Interviewer: A loop phenylalanine stands out at this site on FliW, a flagellar assembly factor from Oscillospiraceae. The target sequence is: METLTRDFGTVTYQRKDVIEFVEPIYGFNEYKKFILLCDQEIGPQFAWLQSLEEPELCFILTNPDIVDPTYKENIPESACKVTGSNVCECWSMTAIPENFADATINLKSPILISQSSHKAAQVILDADYPVRCPIKKQAKEGTGKC

The starting minibinder, our first template, is: QKLQIDALDAKSENLTAARLALRGILLLLDGEDDEEEEEKVMKKYKKLRRKNPSFRFLSFFFFSFDGDDDDDDFASFFRRFR

Backbone model:
């Protein structure tokens, strides 16, 4: 199968690569089918979430471990169960302003992807996580406090 | 599950700018490495952003949304997905 994308040209994918949202990305209820693209230029801590339904719709996802190494282990099982699964990958939506040193990730509402079915959801966590958690910290002052 | 894209096939200046931003973030996280490289990356990124003021990954716009952004470009871009 092939899909045209604004930023990556024509991308070839298989049915097994399709990520289907059972709970939509907030504000984007009409877009349910995506593929997750890895990119050697940006490394494994980031990924592109590309819509199969709109070539210009692409989100940047960040591994939340880079700001809070305990975050993933504290995701409630009930959140992952929204995907119909016990085991999920966890990603955070990324916001990058004009000065990328001020980039943030959304720890309040992660993207959860079932490892078995690739059904996905954006869920809102009850815990007091920030919607805009800074990625950058001063290296000498200790990490993981956002 | 994850598809590899070819790093040599940059298809847009949007992708180039986003890649520079994310590489710059990684350099800042490392903190003790190459400050010259950080500065080079920031210069290239800002040059591309200024040259192409309508850069459009939604991640760029979600952050700007809180910064008094009544920008017609944001509203126009966002409407395309309705």
């Amino acid at each position: 199968m092939e899909t045209l994308t604004r930023d990556f040209g024509t991308v070839t994918y298989q049915r097994k690569d399709v990520i289907e949202f059972v709970e939509p990305i907030y504000g984007f209820n009409e877009y349910k089918k995506f593929i997750l693209l890895c990119d050697q230029e940006i490394g494994p801590q980031f990924a592109w979430l590309q819509s199969l339904e709109e070539p210009e719709l692409c989100f940047i996802l960040t591994n939340p471990d880079i700001v809070d190494p305990t975050y993933k282990e504290n995701i409630p099982e009930s959140a992952c169960k929204v995907t119909g699964s016990n085991v999920c990958e966890c990603w955070s939506m990324t916001a990058i302003p004009e000065n990328f040193a001020d980039a943030t990730i959304n720890l309040k509402s992660p993207i959860l992807i079932s490892q078995s079915s690739h059904k996905a959801a954006q869920v809102i966590l009850d815990a007091d996580y920030p919607v805009r958690c800074p990625i950058k910290k001063q290296a000498k002052e200790g990490t993981g406090k956002c | 599950q994850k598809l590899q894209i070819d790093a040599l096939d940059a298809k847009s200046e949007n992708l180039t700018a986003a890649r520079l931003a994310l590489r710059g973030i990684l350099l800042l996280l490392d903190g003790e490495d190459d400050e010259e490289e950080e500065e080079k990356v920031m210069k290239k990124y800002k040059k591309l952003r200024r040259k192409n003021p309508s850069f459009r990954f939604l991640s760029f716009f979600f952050f700007s949304f809180d910064g008094d952004d009544d920008d017609d470009d944001f509203a126009s871009f966002f409407r395309r997905f309705r």

Designer: That residue is FliW's Phe100, lying against the binder's first and second helices. All structures and outcomes here are computed, with no experimental test.

Interviewer: Are the binder substitutions leucine 3 to phenylalanine, isoleucine 25 to glutamate, leucine 29 to asparagine and phenylalanine 78 to asparagine likely to strengthen binding?

Designer: No, they are predicted to weaken it. The binder shifts, and its Phe3 leaves the backbone pairing with FliW's Leu36 and Cys38. The polar replacements give up hydrophobic contacts with FliW's Ile96, Ile66, Ile135 and Phe28.

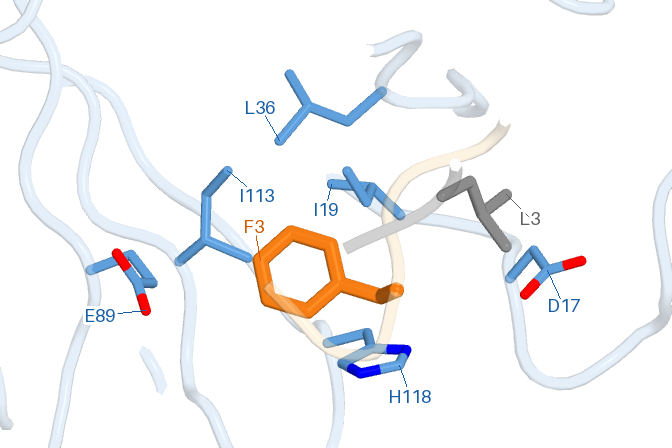
Leucine 3 to phenylalanine near FliW's Leu36 and His118, with the old side chain gray, the new orange and target residues blue. In every panel, a dashed line is a polar contact in that particular model; only those that persist from model to model count as bonds in the text.

Interviewer: Is the mutant with leucine 3 to isoleucine, alanine 18 to glutamine and methionine 42 to glutamine worse than the template?

Designer: No, it's predicted to be better, and becomes the template. The binder's Ile3 keeps the pairing and adds FliW's Val11. Gln18, in the first helix, hydrogen-bonds to FliW's Trp48, and Gln42, in the second, to the backbone of FliW's Glu98 and Phe100. Any could contribute.

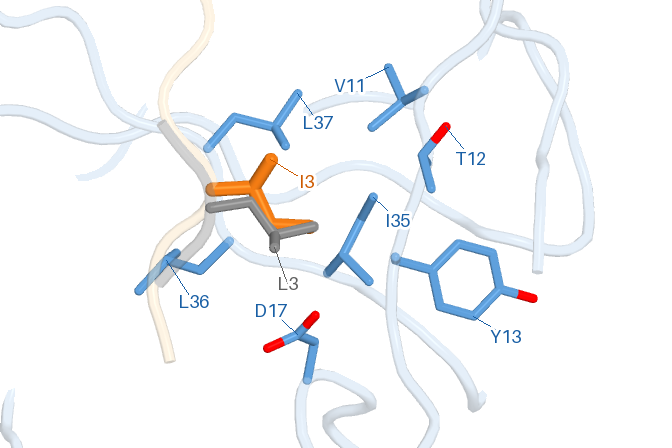
Leucine 3 to isoleucine beside FliW's Val11, Tyr13 and Ile35.

Interviewer: Lysine 2 to proline, phenylalanine 63 to glutamate and phenylalanine 81 to isoleucine: upgrade or downgrade?

Designer: Neither; a sideways move in the predictions, so the template stays. The binder's Ile81 keeps only Phe28 of FliW's patch around Tyr31, and Glu63 merely grazes FliW's Arg132. The original rings appear dispensable.

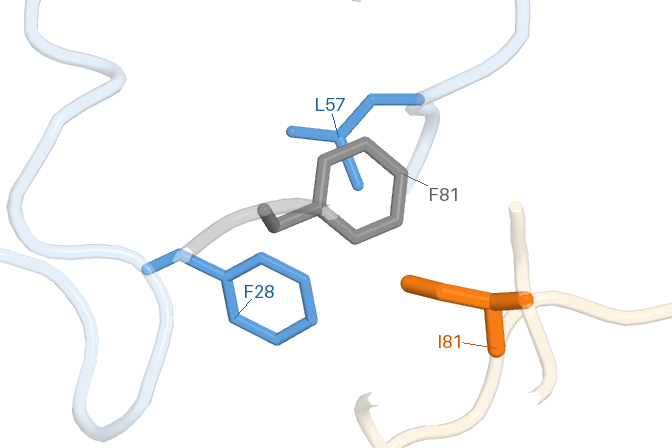
Phenylalanine 81 to isoleucine near FliW's Phe28 and Leu57.

Interviewer: With asparagine 14 to tryptophan, leucine 22 to valine and isoleucine 25 to leucine, does binding match, exceed or fall short of the template's?

Designer: It is predicted to fall far short. The binder's shorter Val22 loses FliW's Trp48, as do Ile5 and Leu15. Looser packing there may outweigh Leu25's added reach.

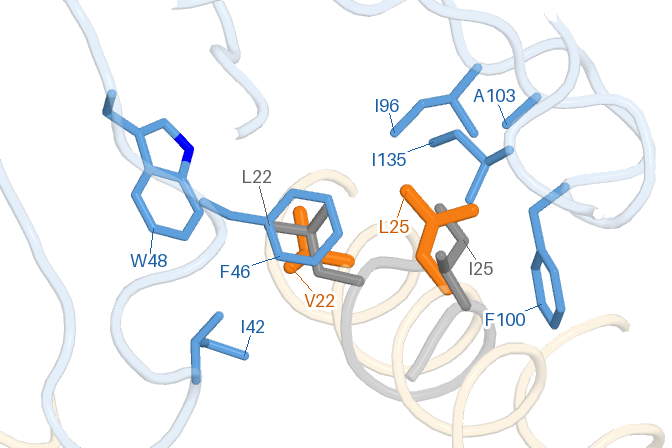
Leucine 22 to valine and isoleucine 25 to leucine near FliW's Phe46, Trp48 and Phe100.

Interviewer: Do isoleucine 3 to valine, isoleucine 5 to leucine, glycine 24 to glutamine and tyrosine 45 to valine tend to improve or spoil binding?

Designer: They spoil predicted binding badly. The binder's smaller Val3 loses FliW's Val11, Tyr13 and Ile35. Val45 lacks tyrosine's hydroxyl and loses the hydrogen bonds to the backbone of FliW's Ile96 and Pro97.

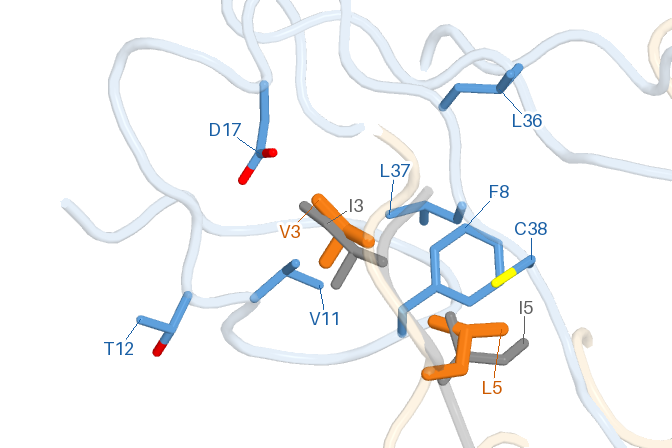
Isoleucine 3 to valine and isoleucine 5 to leucine along FliW's Leu36, Leu37 and Cys38.

Interviewer: Might glutamate 38 to aspartate, valine 41 to methionine, tyrosine 45 to asparagine and arginine 49 to methionine strengthen binding?

Designer: No, the predicted weakening is large. The binder's positions 42, 45 and 49 all lose hydrogen bonds to the backbone of FliW's Phe100 loop. Asn45 is polar, but probably too short.

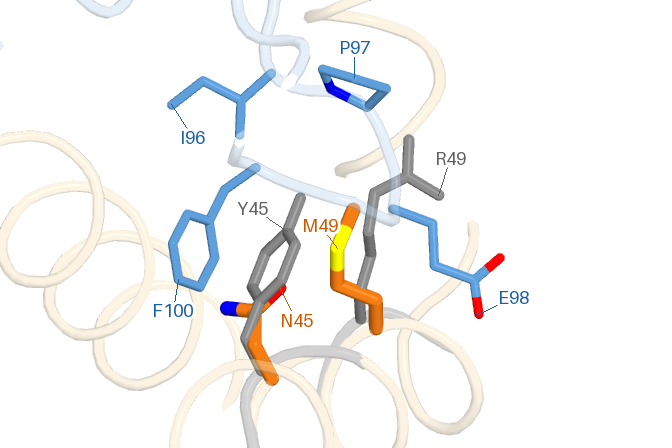
Tyrosine 45 to asparagine and arginine 49 to methionine beside FliW's Pro97 and Phe100.

Interviewer: Is the mutant with glutamine 18 to tryptophan, glycine 24 to methionine, phenylalanine 60 to tryptophan and phenylalanine 81 to tyrosine worse?

Designer: Yes, worse in the model. The binder's Trp18 trades its predecessor's hydrogen bond to FliW's Trp48 for packing, Trp60 leaves FliW's Pro97, and Tyr81 disengages. Added bulk may not replace a polar contact.

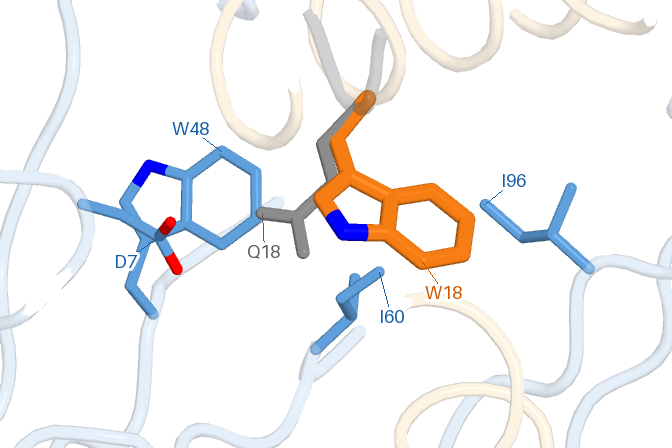
Glutamine 18 to tryptophan near FliW's Trp48, Ile60 and Ile96.

Interviewer: Are leucine 22 to tyrosine, tyrosine 45 to isoleucine, phenylalanine 60 to tyrosine and phenylalanine 63 to tryptophan an upgrade or a downgrade?

Designer: A large predicted downgrade. The binder's Tyr22 adds FliW's Ile60 and Ile96, but brings a hydroxyl into greasy surroundings. Trp63 disengages, and Ile45 cannot supply tyrosine's hydrogen bonds.

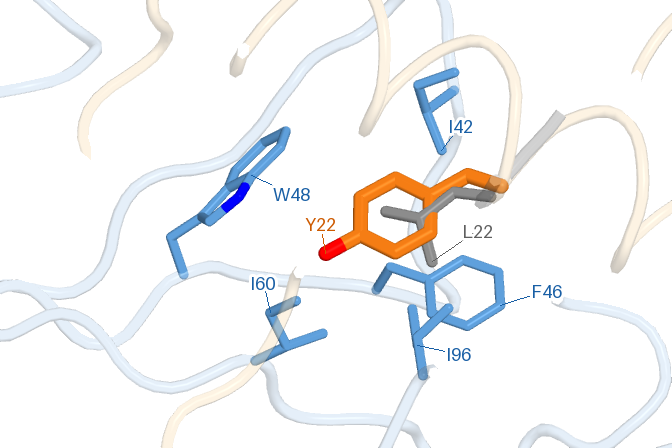
Leucine 22 to tyrosine among FliW's Ile42, Phe46 and Trp48.

Interviewer: How does binding with glutamine 4 to threonine, phenylalanine 62 to tryptophan and phenylalanine 81 to glutamate compare with the template's?

Designer: It is predicted to match it; the template stands. The binder's Trp62 and Glu81 disengage, while Phe74 and Ala75 reach FliW's Phe28 and Gly27, perhaps compensating.

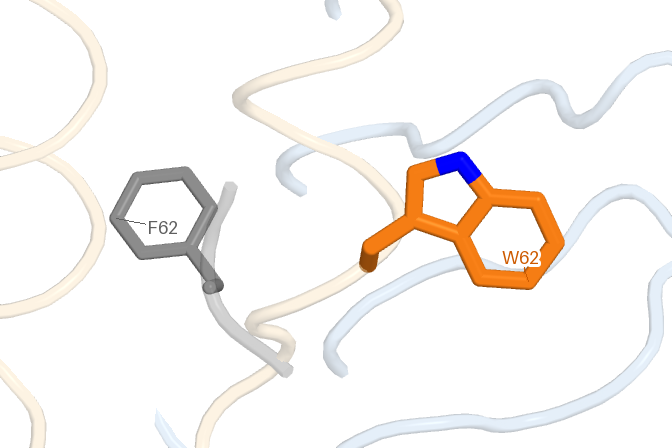
Phenylalanine 62 to tryptophan, with no target residue close enough to draw.

Interviewer: Do serine 12 to alanine, leucine 15 to arginine and leucine 26 to valine help or harm?

Designer: They greatly harm predicted binding. The binder's Ala12 cannot keep serine's hydrogen bond to FliW's Asp7, and Arg15 abandons FliW's Phe8 and Trp48, rings that presumably suit leucine better. Val26 keeps its partners.

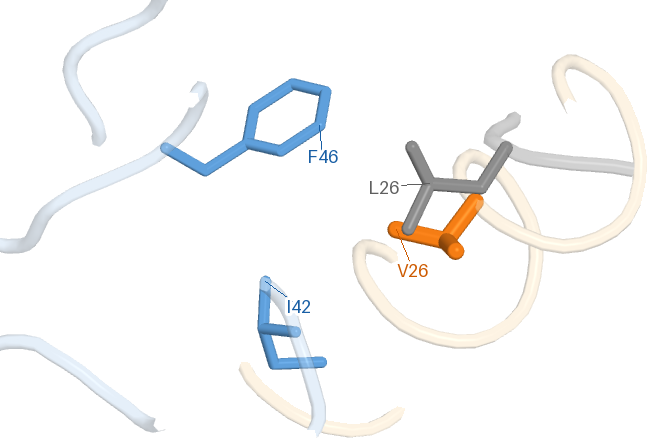
Leucine 26 to valine against FliW's Ile42 and Phe46.

Interviewer: Are leucine 22 to phenylalanine, leucine 29 to tyrosine and phenylalanine 78 to tyrosine likely to strengthen binding?

Designer: No, the model expects weaker binding. The binder's Phe22 touches more of the hydrophobic patch, but neighboring Arg19 and Leu26 lose contacts, perhaps through crowding. Tyr29 swaps FliW's Ile135 for Ile66, and Tyr78 disengages.

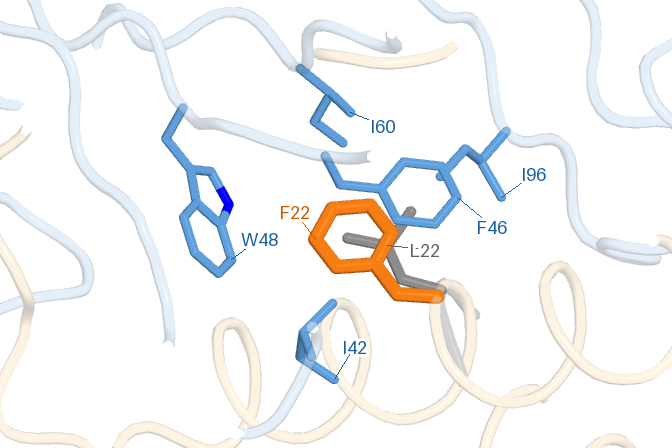
Leucine 22 to phenylalanine among FliW's Phe46, Trp48 and Ile60.

Interviewer: Is the mutant with leucine 15 to glutamate, phenylalanine 77 to glutamine, arginine 80 to leucine and phenylalanine 81 to tyrosine worse?

Designer: No, they're comparable in the predictions, and the template stays. The binder's Glu15 keeps only FliW's Phe8, and the substituted fourth-helix residues all let go, losing a salt bridge to FliW's Glu56. The contacts don't explain this tolerance.

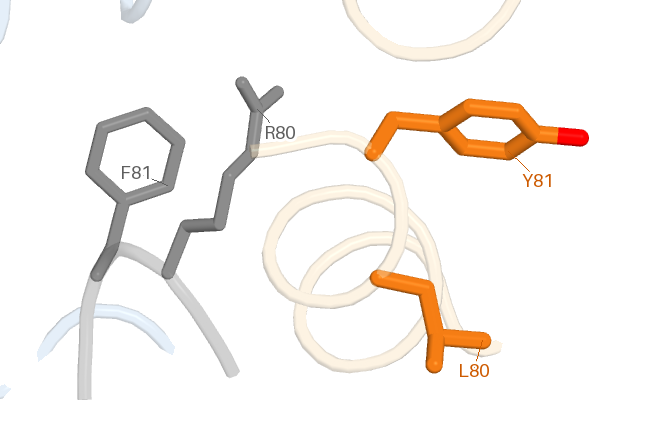
Arginine 80 to leucine and phenylalanine 81 to tyrosine, with no target residue close enough to draw.

Interviewer: Lysine 2 to glutamate, isoleucine 5 to leucine and glutamine 42 to asparagine: upgrade or downgrade?

Designer: A predicted downgrade. The binder's Glu2 loses FliW's Trp91 and sits near FliW's Glu89, inviting repulsion. Leu5 loses FliW's Trp48, and the shorter Asn42 misses glutamine's backbone hydrogen bonds.

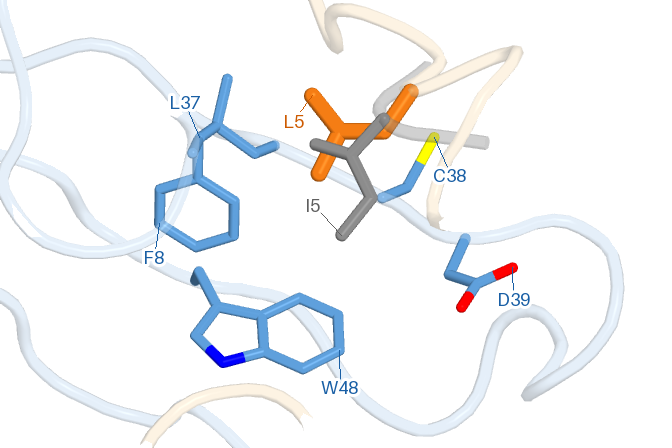
Isoleucine 5 to leucine near FliW's Phe8, Leu37 and Trp48.

Interviewer: With asparagine 14 to serine, lysine 46 to glutamate, phenylalanine 63 to glutamate and phenylalanine 78 to tryptophan, does binding match, exceed or fall short?

Designer: It exceeds the template's in the model, so this mutant takes over. Where phenylalanine touched only FliW's Gly27, the binder's Trp78 spreads across FliW's Phe28, Tyr31 and Leu57, hydrogen-bonding to Tyr31. Ser14 keeps the bond to FliW's Asp7, and Glu63 bonds to the backbone of FliW's Glu98, though Glu46 sits near that like charge. Tryptophan plausibly helps, but isn't tested alone.

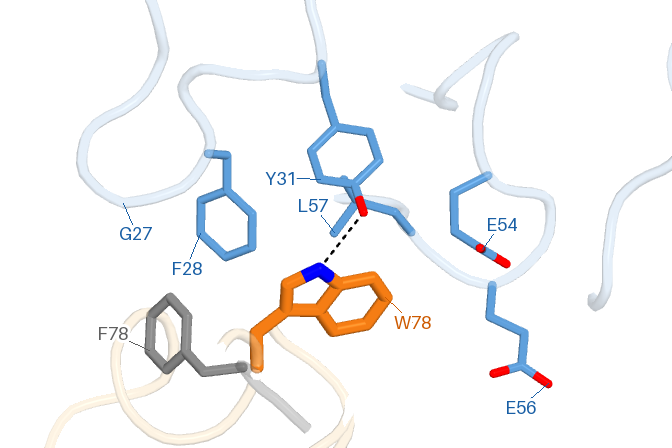
Phenylalanine 78 to tryptophan against FliW's Phe28, Tyr31 and Leu57.

Interviewer: Do isoleucine 3 to arginine, serine 14 to threonine, leucine 28 to tyrosine and phenylalanine 61 to leucine improve or spoil binding?

Designer: They spoil it severely in the predictions. The binder shifts, its charged Arg3 leaving the hydrophobic contacts and backbone pairing for FliW's Gln115 and His118. Tyr28 leaves FliW's Phe100, and Leu61 disengages.

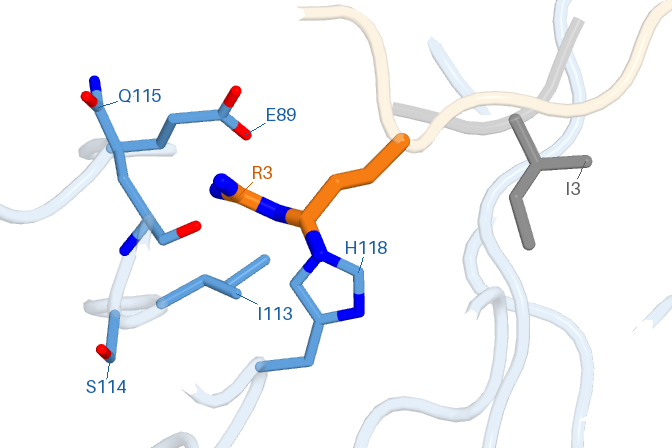
Isoleucine 3 to arginine near FliW's Gln115 and His118.

Interviewer: Are leucine 20 to methionine, leucine 28 to phenylalanine and glutamine 42 to phenylalanine likely to strengthen binding?

Designer: No, they are predicted to weaken it greatly. The binder's Phe28 adds FliW's Lys136, but Phe42's ring cannot make glutamine's hydrogen bonds, and Tyr45 loses its bond to FliW's Ile96 backbone.

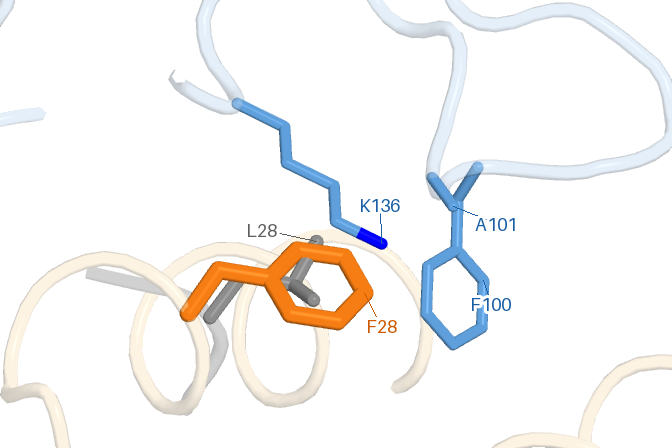
Leucine 28 to phenylalanine beside FliW's Phe100, Ala101 and Lys136.

Interviewer: Which design is best overall?

Designer: The one carrying Ile3, Ser14, Gln18, Gln42, Glu46, Glu63 and Trp78, predicted to bind far better than the start, with a confidently modelled interface: QKIQIDALDAKSESLTAQRLALRGILLLLDGEDDEEEEEKVQKKYEKLRRKNPSFRFLSFFFESFDGDDDDDDFASFWRRFR

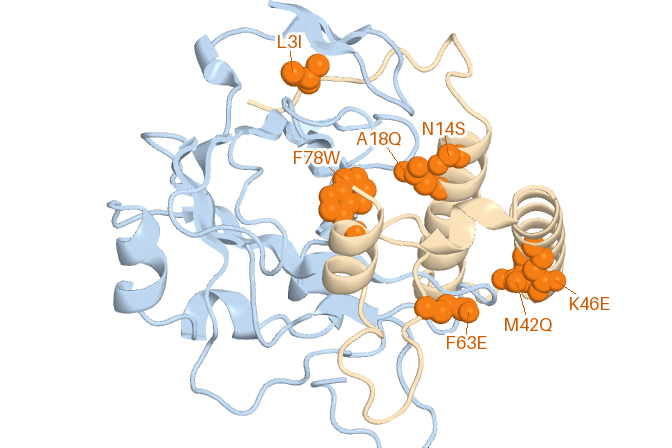
The final complex, with FliW pale blue, the binder pale orange and substituted side chains as orange spheres.

Interviewer: What does FliW want from a binder?

Designer: The predictions favor isoleucines at binder positions 3 and 5, with backbone pairing along FliW's Leu36 to Cys38, and aliphatic Leu22 and Ile25 on the patch around FliW's Phe46. They favor hydrogen bonds from binder Ser12, Ser14 and Gln18 to FliW's Asp7, and from Gln42 and Tyr45 to the backbone of its Phe100 loop. Tryptophan at 78 appears to suit FliW's Phe28 and Tyr31, while position 81 is forgiving.

They disfavor charge or rings at binder position 3, shrinking or enlarging Leu22, and replacing Gln42 or Tyr45 with side chains unable to make those bonds. Because substitutions came in groups, each preference is an inference.